Biochemist: The target is a DUF7793 domain-containing protein from Bacteroidota: MRKIELRAFTTWVGDNEICYTVVKPNAVVELTDAMENTSAVKELSEGKVYPMLVNLKEIKSITKEARDHFAMQNRTPGVNAMALLIKSPSSTIIGNFFLGLHKSSVPAKLFTNEEKAITWLKQFHKK

The starting binder is a nanobody, numbered sequentially along its chain: QVQLQESGGGLVQPGGSLRLSCAASGSISSVYLTGWYRQPPGKQREWVATITRTDLIFYADSVKGRFAISRDNAKNTVYLQMNDLKPEDTAVYYCNAREGGDESWGQGTQVTVSS

Folding the sequences together gives this model.
Amino acid sequence: MRKIELRAFTTWVGDNEICYTVVKPNAVVELTDAMENTSAVKELSEGKVYPMLVNLKEIKSITKEARDHFAMQNRTPGVNAMALLIKSPSSTIIGNFFLGLHKSSVPAKLFTNEEKAITWLKQFHKK
Amino acid sequence: QVQLQESGGGLVQPGGSLRLSCAASGSISSVYLTGWYRQPPGKQREWVATITRTDLIFYADSVKGRFAISRDNAKNTVYLQMNDLKPEDTAVYYCNAREGGDESWGQGTQVTVSS
Repeated sequence: MRKIELRAFTTWVGDNEICYTVVKPNAVVELTDAMENTSAVKELSEGKVYPMLVNLKEIKSITKEARDHFAMQNRTPGVNAMALLIKSPSSTIIGNFFLGLHKSSVPAKLFTNEEKAITWLKQFHKK
Repeated sequence: QVQLQESGGGLVQPGGSLRLSCAASGSISSVYLTGWYRQPPGKQREWVATITRTDLIFYADSVKGRFAISRDNAKNTVYLQMNDLKPEDTAVYYCNAREGGDESWGQGTQVTVSS
């Protein structure tokens, strides 16, 4: 399994055909980190399309530009749904993410439980 | 590490065009992001445009529709075509390459847009 290590993320496609992006502990996610991740996902997908799990549990913060980039990825091949895994639904970081999710070009949903996020994502596997 | 050298800056009237070049001395094909930043007089450096290893292209809102980034892997060079230039585009323009948290910067080229 090939993993791509970026400044703020680790990204790979799992054996379960879900694309994982895990934020590194205490990361401040900026626009260039978001652009790197989009490019890494395109590379890892190899022309296929995967549901994506974004693990934000250990994030410190995300800039508005980076959040908007993830919400507006309507030209990016490789992703057909996003599950955002968070520590707590009451965090200020989550409020900012939720505002961006309404602009998303693909189905996107917040979760606090990884198993539930994966179950939801599997509905988007292509047959 | 990639070493970067910008060229193509100069003095131009409003509405004019310039093309910046960023020549790399190491392999550019392995870096994840290459792009352009600028530092206006008395201000902090700000992002302008990026082209990724997978040919995704992104622009700052202030330049979208006026600037075009491109890359020639055979010449190991990244370009920024700047059209419809405005006085607020006056800045030192820097080329940047980024891979895995490592960044390389050029020394900059001055663009001055003045009537």

Structural biologist: All structures and binding changes here come from computed predictions, not measurements.

Biochemist: The first candidate swaps binder tyrosine 32 to lysine, leucine 33 to valine, phenylalanine 58 to aspartate and arginine 98 to threonine. On the target, the tyrosine touches Ile4 and Glu36; the leucine, Thr32, Met35 and Glu36; the phenylalanine, Met35 and His69. The arginine hydrogen-bonds to target Thr32 and salt-bridges Asp33 and Glu36. True or false: predicted binding barely changes.

Structural biologist: False; it deteriorates sharply, and no reliable complex emerges. Losing salt bridges while putting a charge beside greasy target Met35 may be responsible.

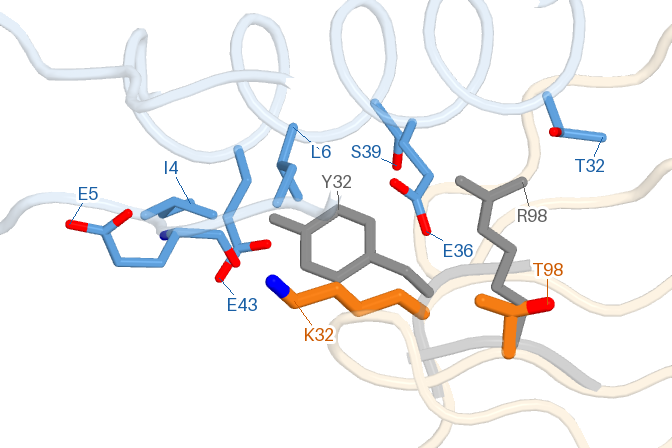
Arginine 98 to threonine and tyrosine 32 to lysine, overlaid on the earlier pose near target Ile4, Thr32 and Glu36, with old side chains gray, new ones orange and target residues blue. Dashes in these pictures mark polar contacts in a single prediction; the discussion ignores those that don't recur across predictions.

Biochemist: Take leucine 33 to asparagine, arginine 53 to glutamine, phenylalanine 58 to tyrosine and glycine 100 to leucine. In CDR2, Arg53 salt-bridges target Glu43; in CDR3, Gly100 grazes target Arg7 and Glu36. Is the modelled complex more or less stable?

Structural biologist: Far less stable, with no dependable placement. Glutamine cannot keep the ion pair, but any of these swaps could contribute.

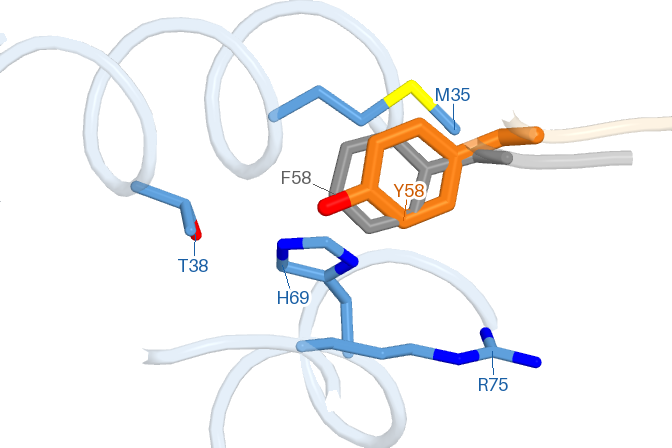
Phenylalanine 58 to tyrosine, with target Met35, Thr38, His69 and Arg75.

Biochemist: Binder Leu56 rests on target Thr38 and Lys42. Is predicted binding better after leucine 56 to phenylalanine with glycine 100 to asparagine?

Structural biologist: No, much worse. The ring keeps both partners, and the asparagine skims target Glu5. However, binder Thr52 loses its hydrogen bond to target Ser39, and binder Thr54 trades a backbone hydrogen bond with target Lys42 for one with Ser39. The larger ring may be nudging CDR2 aside.

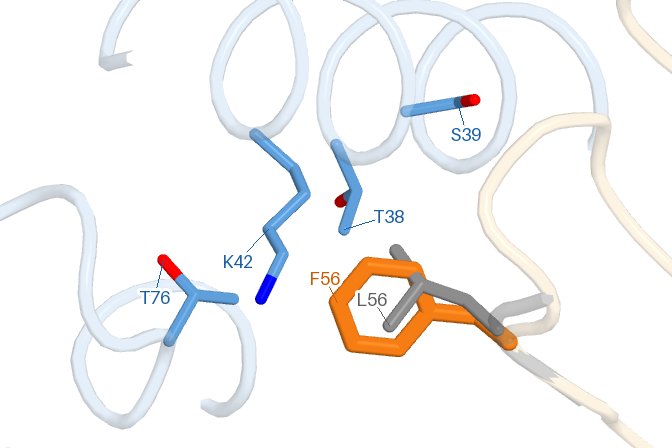
Leucine 56 to phenylalanine, with target Thr38, Ser39 and Lys42.

Biochemist: Consider tyrosine 32 to glutamate and leucine 33 to arginine in CDR1, plus arginine 53 to isoleucine and glycine 101 to asparagine. That glycine only brushes target Arg7. Are these predicted to be beneficial?

Structural biologist: No, strongly detrimental; the binding position becomes uncertain. Plausibly the glutamate repels target Glu36, while isoleucine leaves target Glu43 without its countercharge.

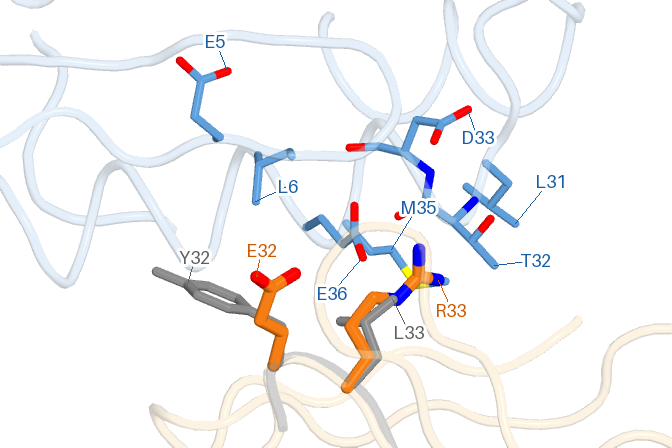
Tyrosine 32 to glutamate and leucine 33 to arginine, overlaid on the earlier pose near target Thr32, Met35 and Glu36.

Biochemist: Binder Thr54 hydrogen-bonds to target Ser39 and Lys42 and leans on Glu43. Would you expect threonine 54 to asparagine, arginine 53 to lysine, phenylalanine 58 to methionine and glycine 101 to tyrosine to loosen the hold?

Structural biologist: Yes, the predicted hold loosens. Lysine keeps the salt bridge, and tyrosine hydrogen-bonds to target Lys24. But asparagine retains only the Ser39 hydrogen bond, methionine exchanges target His69 for Leu31, and binder Trp47 and Thr52 lose target Met35 and Ser39, respectively. The new contacts apparently don't compensate.

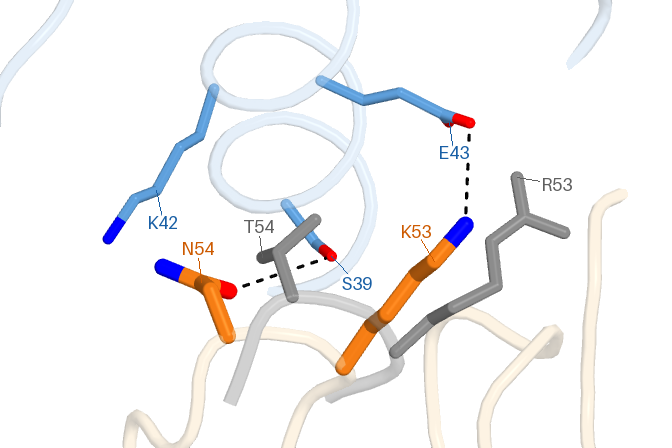
Threonine 54 to asparagine and arginine 53 to lysine, with target Ser39, Lys42 and Glu43.

Biochemist: Briefly, what is the expected effect of glycine 100 to aspartate and glycine 101 to aspartate, both lightly touching target Arg7?

Structural biologist: They are expected to diminish binding. Both still merely graze that arginine, without a salt bridge, and binder Asp100 also approaches target Glu5. Such faint contacts don't explain the loss.

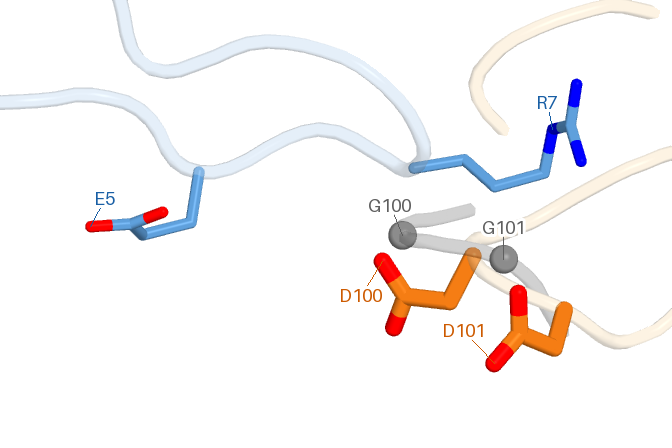
Glycines 100 and 101 to aspartate, with target Glu5 and Arg7.

Biochemist: Now tyrosine 32 to leucine, leucine 33 to isoleucine, arginine 53 to valine and arginine 98 to tyrosine, all at positions touching target Glu36 or Glu43. True or false: predicted binding stays about the same.

Structural biologist: False; it falls steeply, leaving no credible pose. Both salt-bridging arginines are gone, and neutral replacements probably suit this acidic surface poorly.

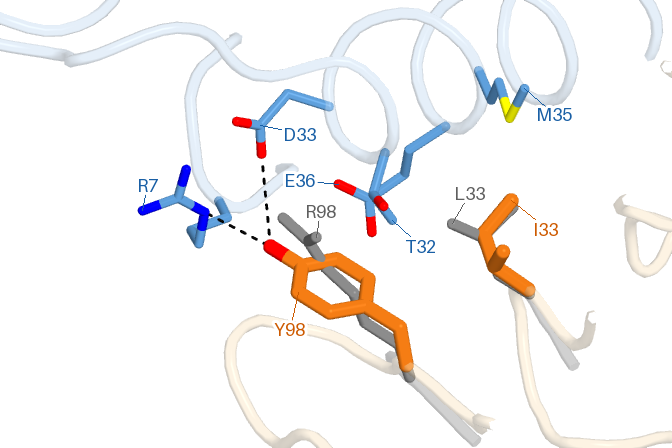
Arginine 98 to tyrosine and leucine 33 to isoleucine, with target Thr32, Asp33, Met35 and Glu36.

Biochemist: With threonine 52 to glutamine and arginine 98 to proline, replacing the partners of target Ser39, Asp33 and Glu36, is the modelled complex more or less stable?

Structural biologist: Much less stable, and its arrangement is unresolved. Proline removes the charge and constrains the backbone, while glutamine may be too long for threonine's spot.

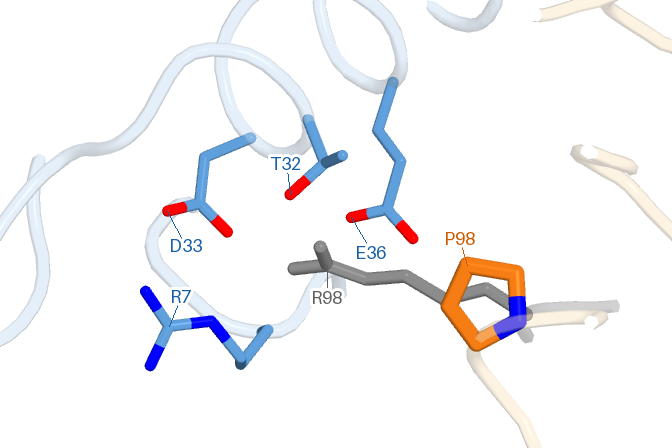
Arginine 98 to proline, overlaid on the earlier pose near target Arg7, Thr32, Asp33 and Glu36.

Biochemist: Binder Thr50, Leu33 and Phe58 all contact target Met35. Is predicted binding better after leucine 33 to tyrosine, threonine 50 to isoleucine, phenylalanine 58 to lysine and arginine 98 to asparagine?

Structural biologist: No, far worse, with no trustworthy docking. Reshaping the methionine's surroundings and removing salt bridges could each be costly.

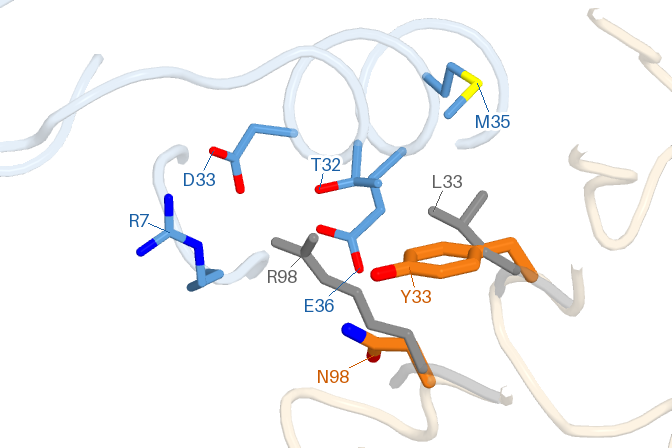
Arginine 98 to asparagine and leucine 33 to tyrosine, overlaid on the earlier pose near target Asp33, Met35 and Glu36.

Biochemist: Are tyrosine 32 to asparagine and threonine 54 to valine predicted to be beneficial? The tyrosine lies against target Ile4 and Glu36, and the threonine hydrogen-bonds to target Ser39 and Lys42.

Structural biologist: Yes, beneficial, and this becomes the best design so far. Asparagine gives up Ile4 but hydrogen-bonds to Glu36, an amide being a natural donor to a carboxylate. Valine, shaped like threonine, nestles against target Ser39, Lys42 and Glu43 without the hydrogen bonds, suggesting fit matters more there. Binder Phe58 also gains target Thr38. Neither swap can take sole credit.

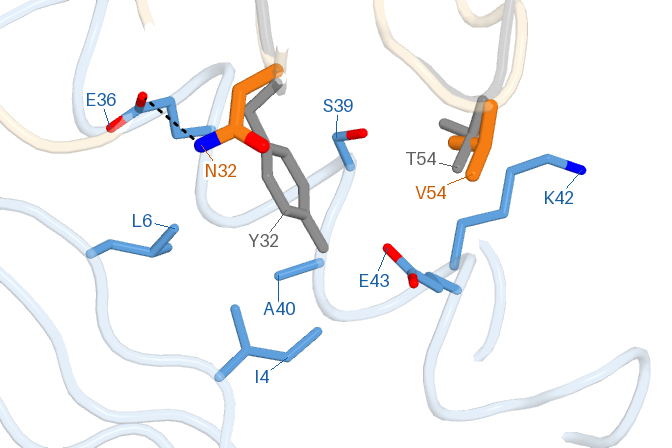
Threonine 54 to valine and tyrosine 32 to asparagine, with target Ile4, Glu36, Ser39, Lys42 and Glu43.

Biochemist: In that design, binder Phe58 touches target Met35, Thr38, His69 and Arg75, and binder Gly101 skims target Arg7. Would you expect phenylalanine 58 to tyrosine with glycine 101 to serine to loosen the hold?

Structural biologist: Yes, it loosens in the prediction. Tyrosine keeps only Met35 and His69, and serine adds no contact. Binder Asn32 also loses target Glu36, and binder Arg98 stops packing against it, which may account for the decline.

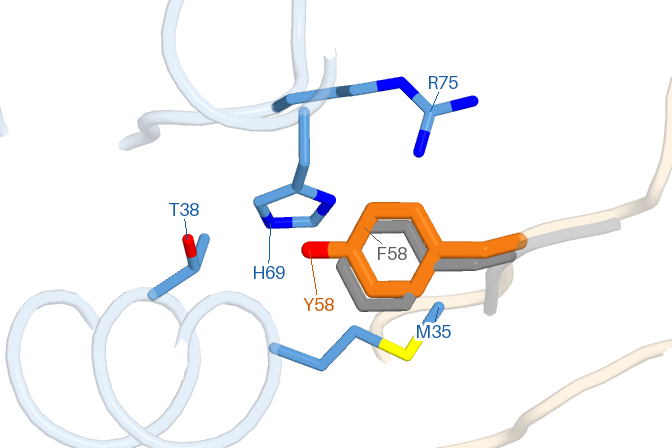
Phenylalanine 58 to tyrosine, with target Met35, Thr38, His69 and Arg75.

Biochemist: Back on the best design so far, what is the expected effect of arginine 53 to lysine, phenylalanine 58 to tyrosine, arginine 98 to lysine and glycine 100 to tyrosine? The arginines pair with target Glu43, Asp33 and Glu36.

Structural biologist: Weaker binding is expected. Binder Lys53 keeps its salt bridge, Tyr58 holds target Met35 and His69, and binder Tyr100 reaches target Glu5 and Leu6. But binder Lys98 merely touches target Thr32. Charge alone seems insufficient there; arginine's broad tip can engage several partners at once.

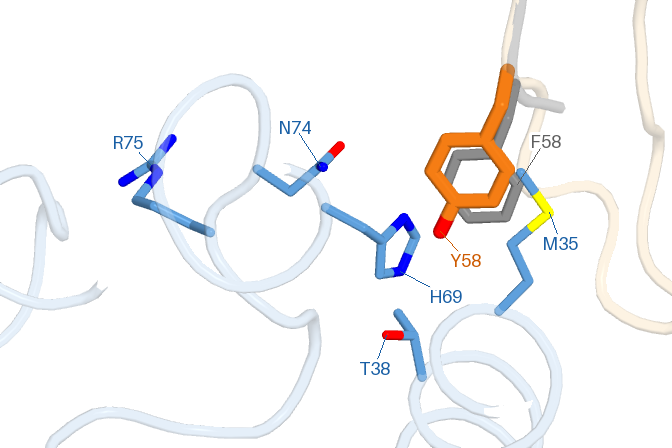
Phenylalanine 58 to tyrosine, with target Met35, Thr38, His69, Asn74 and Arg75.

Biochemist: Take asparagine 32 to aspartate, tyrosine 59 to phenylalanine, arginine 98 to glutamate and glycine 100 to leucine. Binder Asn32 and Arg98 engage target Glu36, whereas binder Tyr59 has no lasting contact. True or false: predicted binding changes very little.

Structural biologist: False; it worsens greatly, and no convincing complex forms. Two new negative charges would face target Asp33 and Glu36, so repulsion is likely.

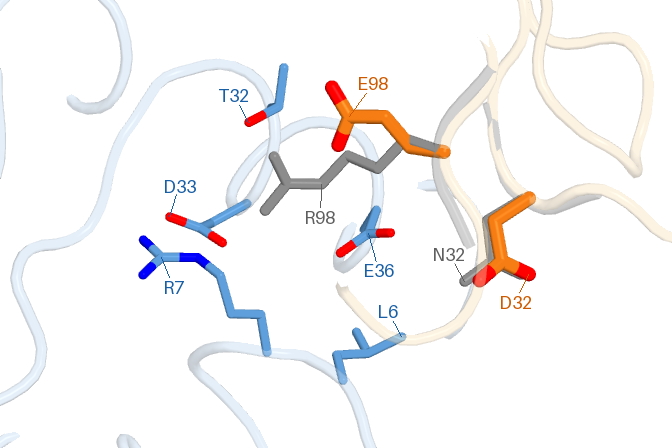
Arginine 98 to glutamate and asparagine 32 to aspartate, overlaid on the earlier pose near target Thr32, Asp33 and Glu36.

Biochemist: Leucine 33 to glycine and arginine 98 to asparagine both replace residues touching target Thr32 and Glu36. Is the modelled complex more or less stable?

Structural biologist: Far less stable, without a settled orientation. Glycine offers no side chain, and asparagine probably cannot replace arginine's reach or charge.

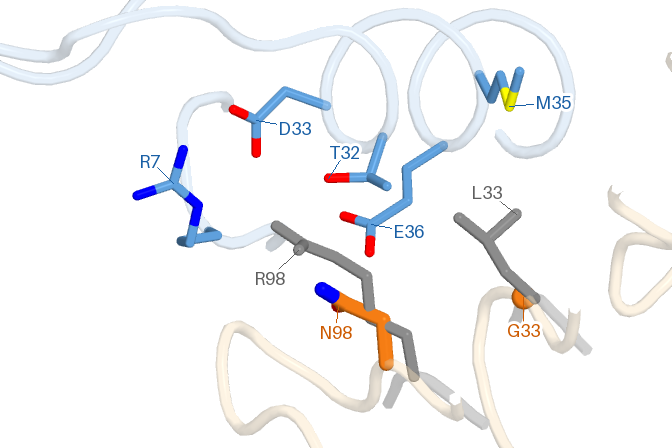
Arginine 98 to asparagine and leucine 33 to glycine, with target Thr32, Asp33, Met35 and Glu36.

Biochemist: Is predicted binding better after leucine 33 to serine, threonine 34 to leucine, phenylalanine 58 to tyrosine and glycine 101 to serine? Binder Leu33 covers target Thr32, Met35 and Glu36; binder Thr34 makes no consistent contact.

Structural biologist: Better, yes, and these swaps are kept. Binder Ser33 takes over Asn32's hydrogen bond to target Glu36, while Asn32 gains target Leu6. Framework Tyr37 hydrogen-bonds to target Thr32 in place of binder Arg98, and binder Gly100 forms a backbone-to-backbone hydrogen bond with target Arg7. Binder Leu34 stays off the target, Tyr58 touches target Met35 and His69, and Ser101 still just grazes Arg7.

The swaps at 58 and 101 lost ground by themselves, so those at 33 and 34 make the difference, perhaps because the small serine lets neighboring groups settle closer.

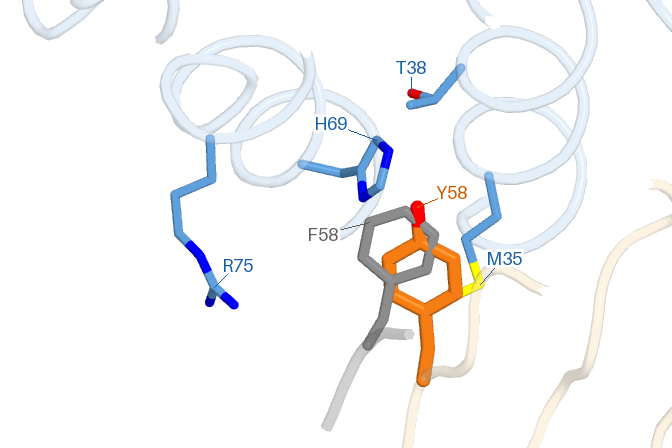
Phenylalanine 58 to tyrosine, with target Met35, Thr38, His69 and Arg75.

Biochemist: Which design is best overall?

Structural biologist: That one, carrying Asn32, Ser33, Leu34, Val54, Tyr58 and Ser101. It has a confidently modelled interface and far better predicted binding than the start: QVQLQESGGGLVQPGGSLRLSCAASGSISSVNSLGWYRQPPGKQREWVATITRVDLIYYADSVKGRFAISRDNAKNTVYLQMNDLKPEDTAVYYCNAREGSDESWGQGTQVTVSS

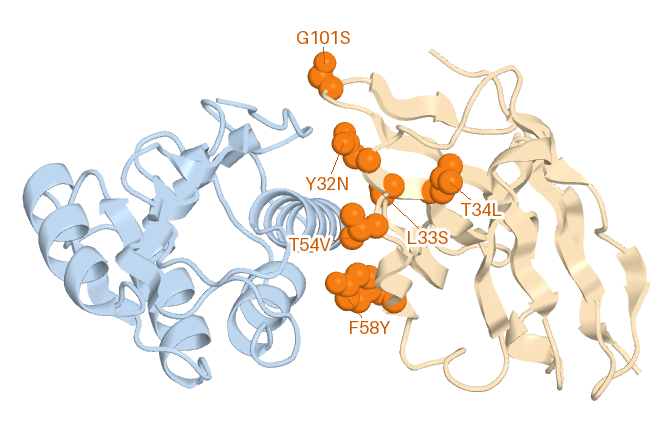
The whole final complex, target pale blue and binder pale orange, with side chains that differ from the start as orange spheres.

Biochemist: What does this target want from a binder?

Structural biologist: The predictions favor positive charges and hydrogen-bond donors along its acidic helix. Binder Arg98 pairs with target Asp33 and Glu36, and binder Arg53 with target Glu43. Small, neutral polar residues at binder 32 and 33, here asparagine and serine, suit target Glu36. Binder Trp47, Thr50 and an aromatic ring at 58 cover target Met35, while binder Thr52, Val54 and Leu56 supply a hydroxyl and compact packing around target Ser39 and Lys42.

They disfavor replacing either arginine, even with lysine, putting acids near target Glu36, enlarging binder Leu56, or giving binder Gly100 a side chain. Those swaps always came with others, so each warning remains an inference.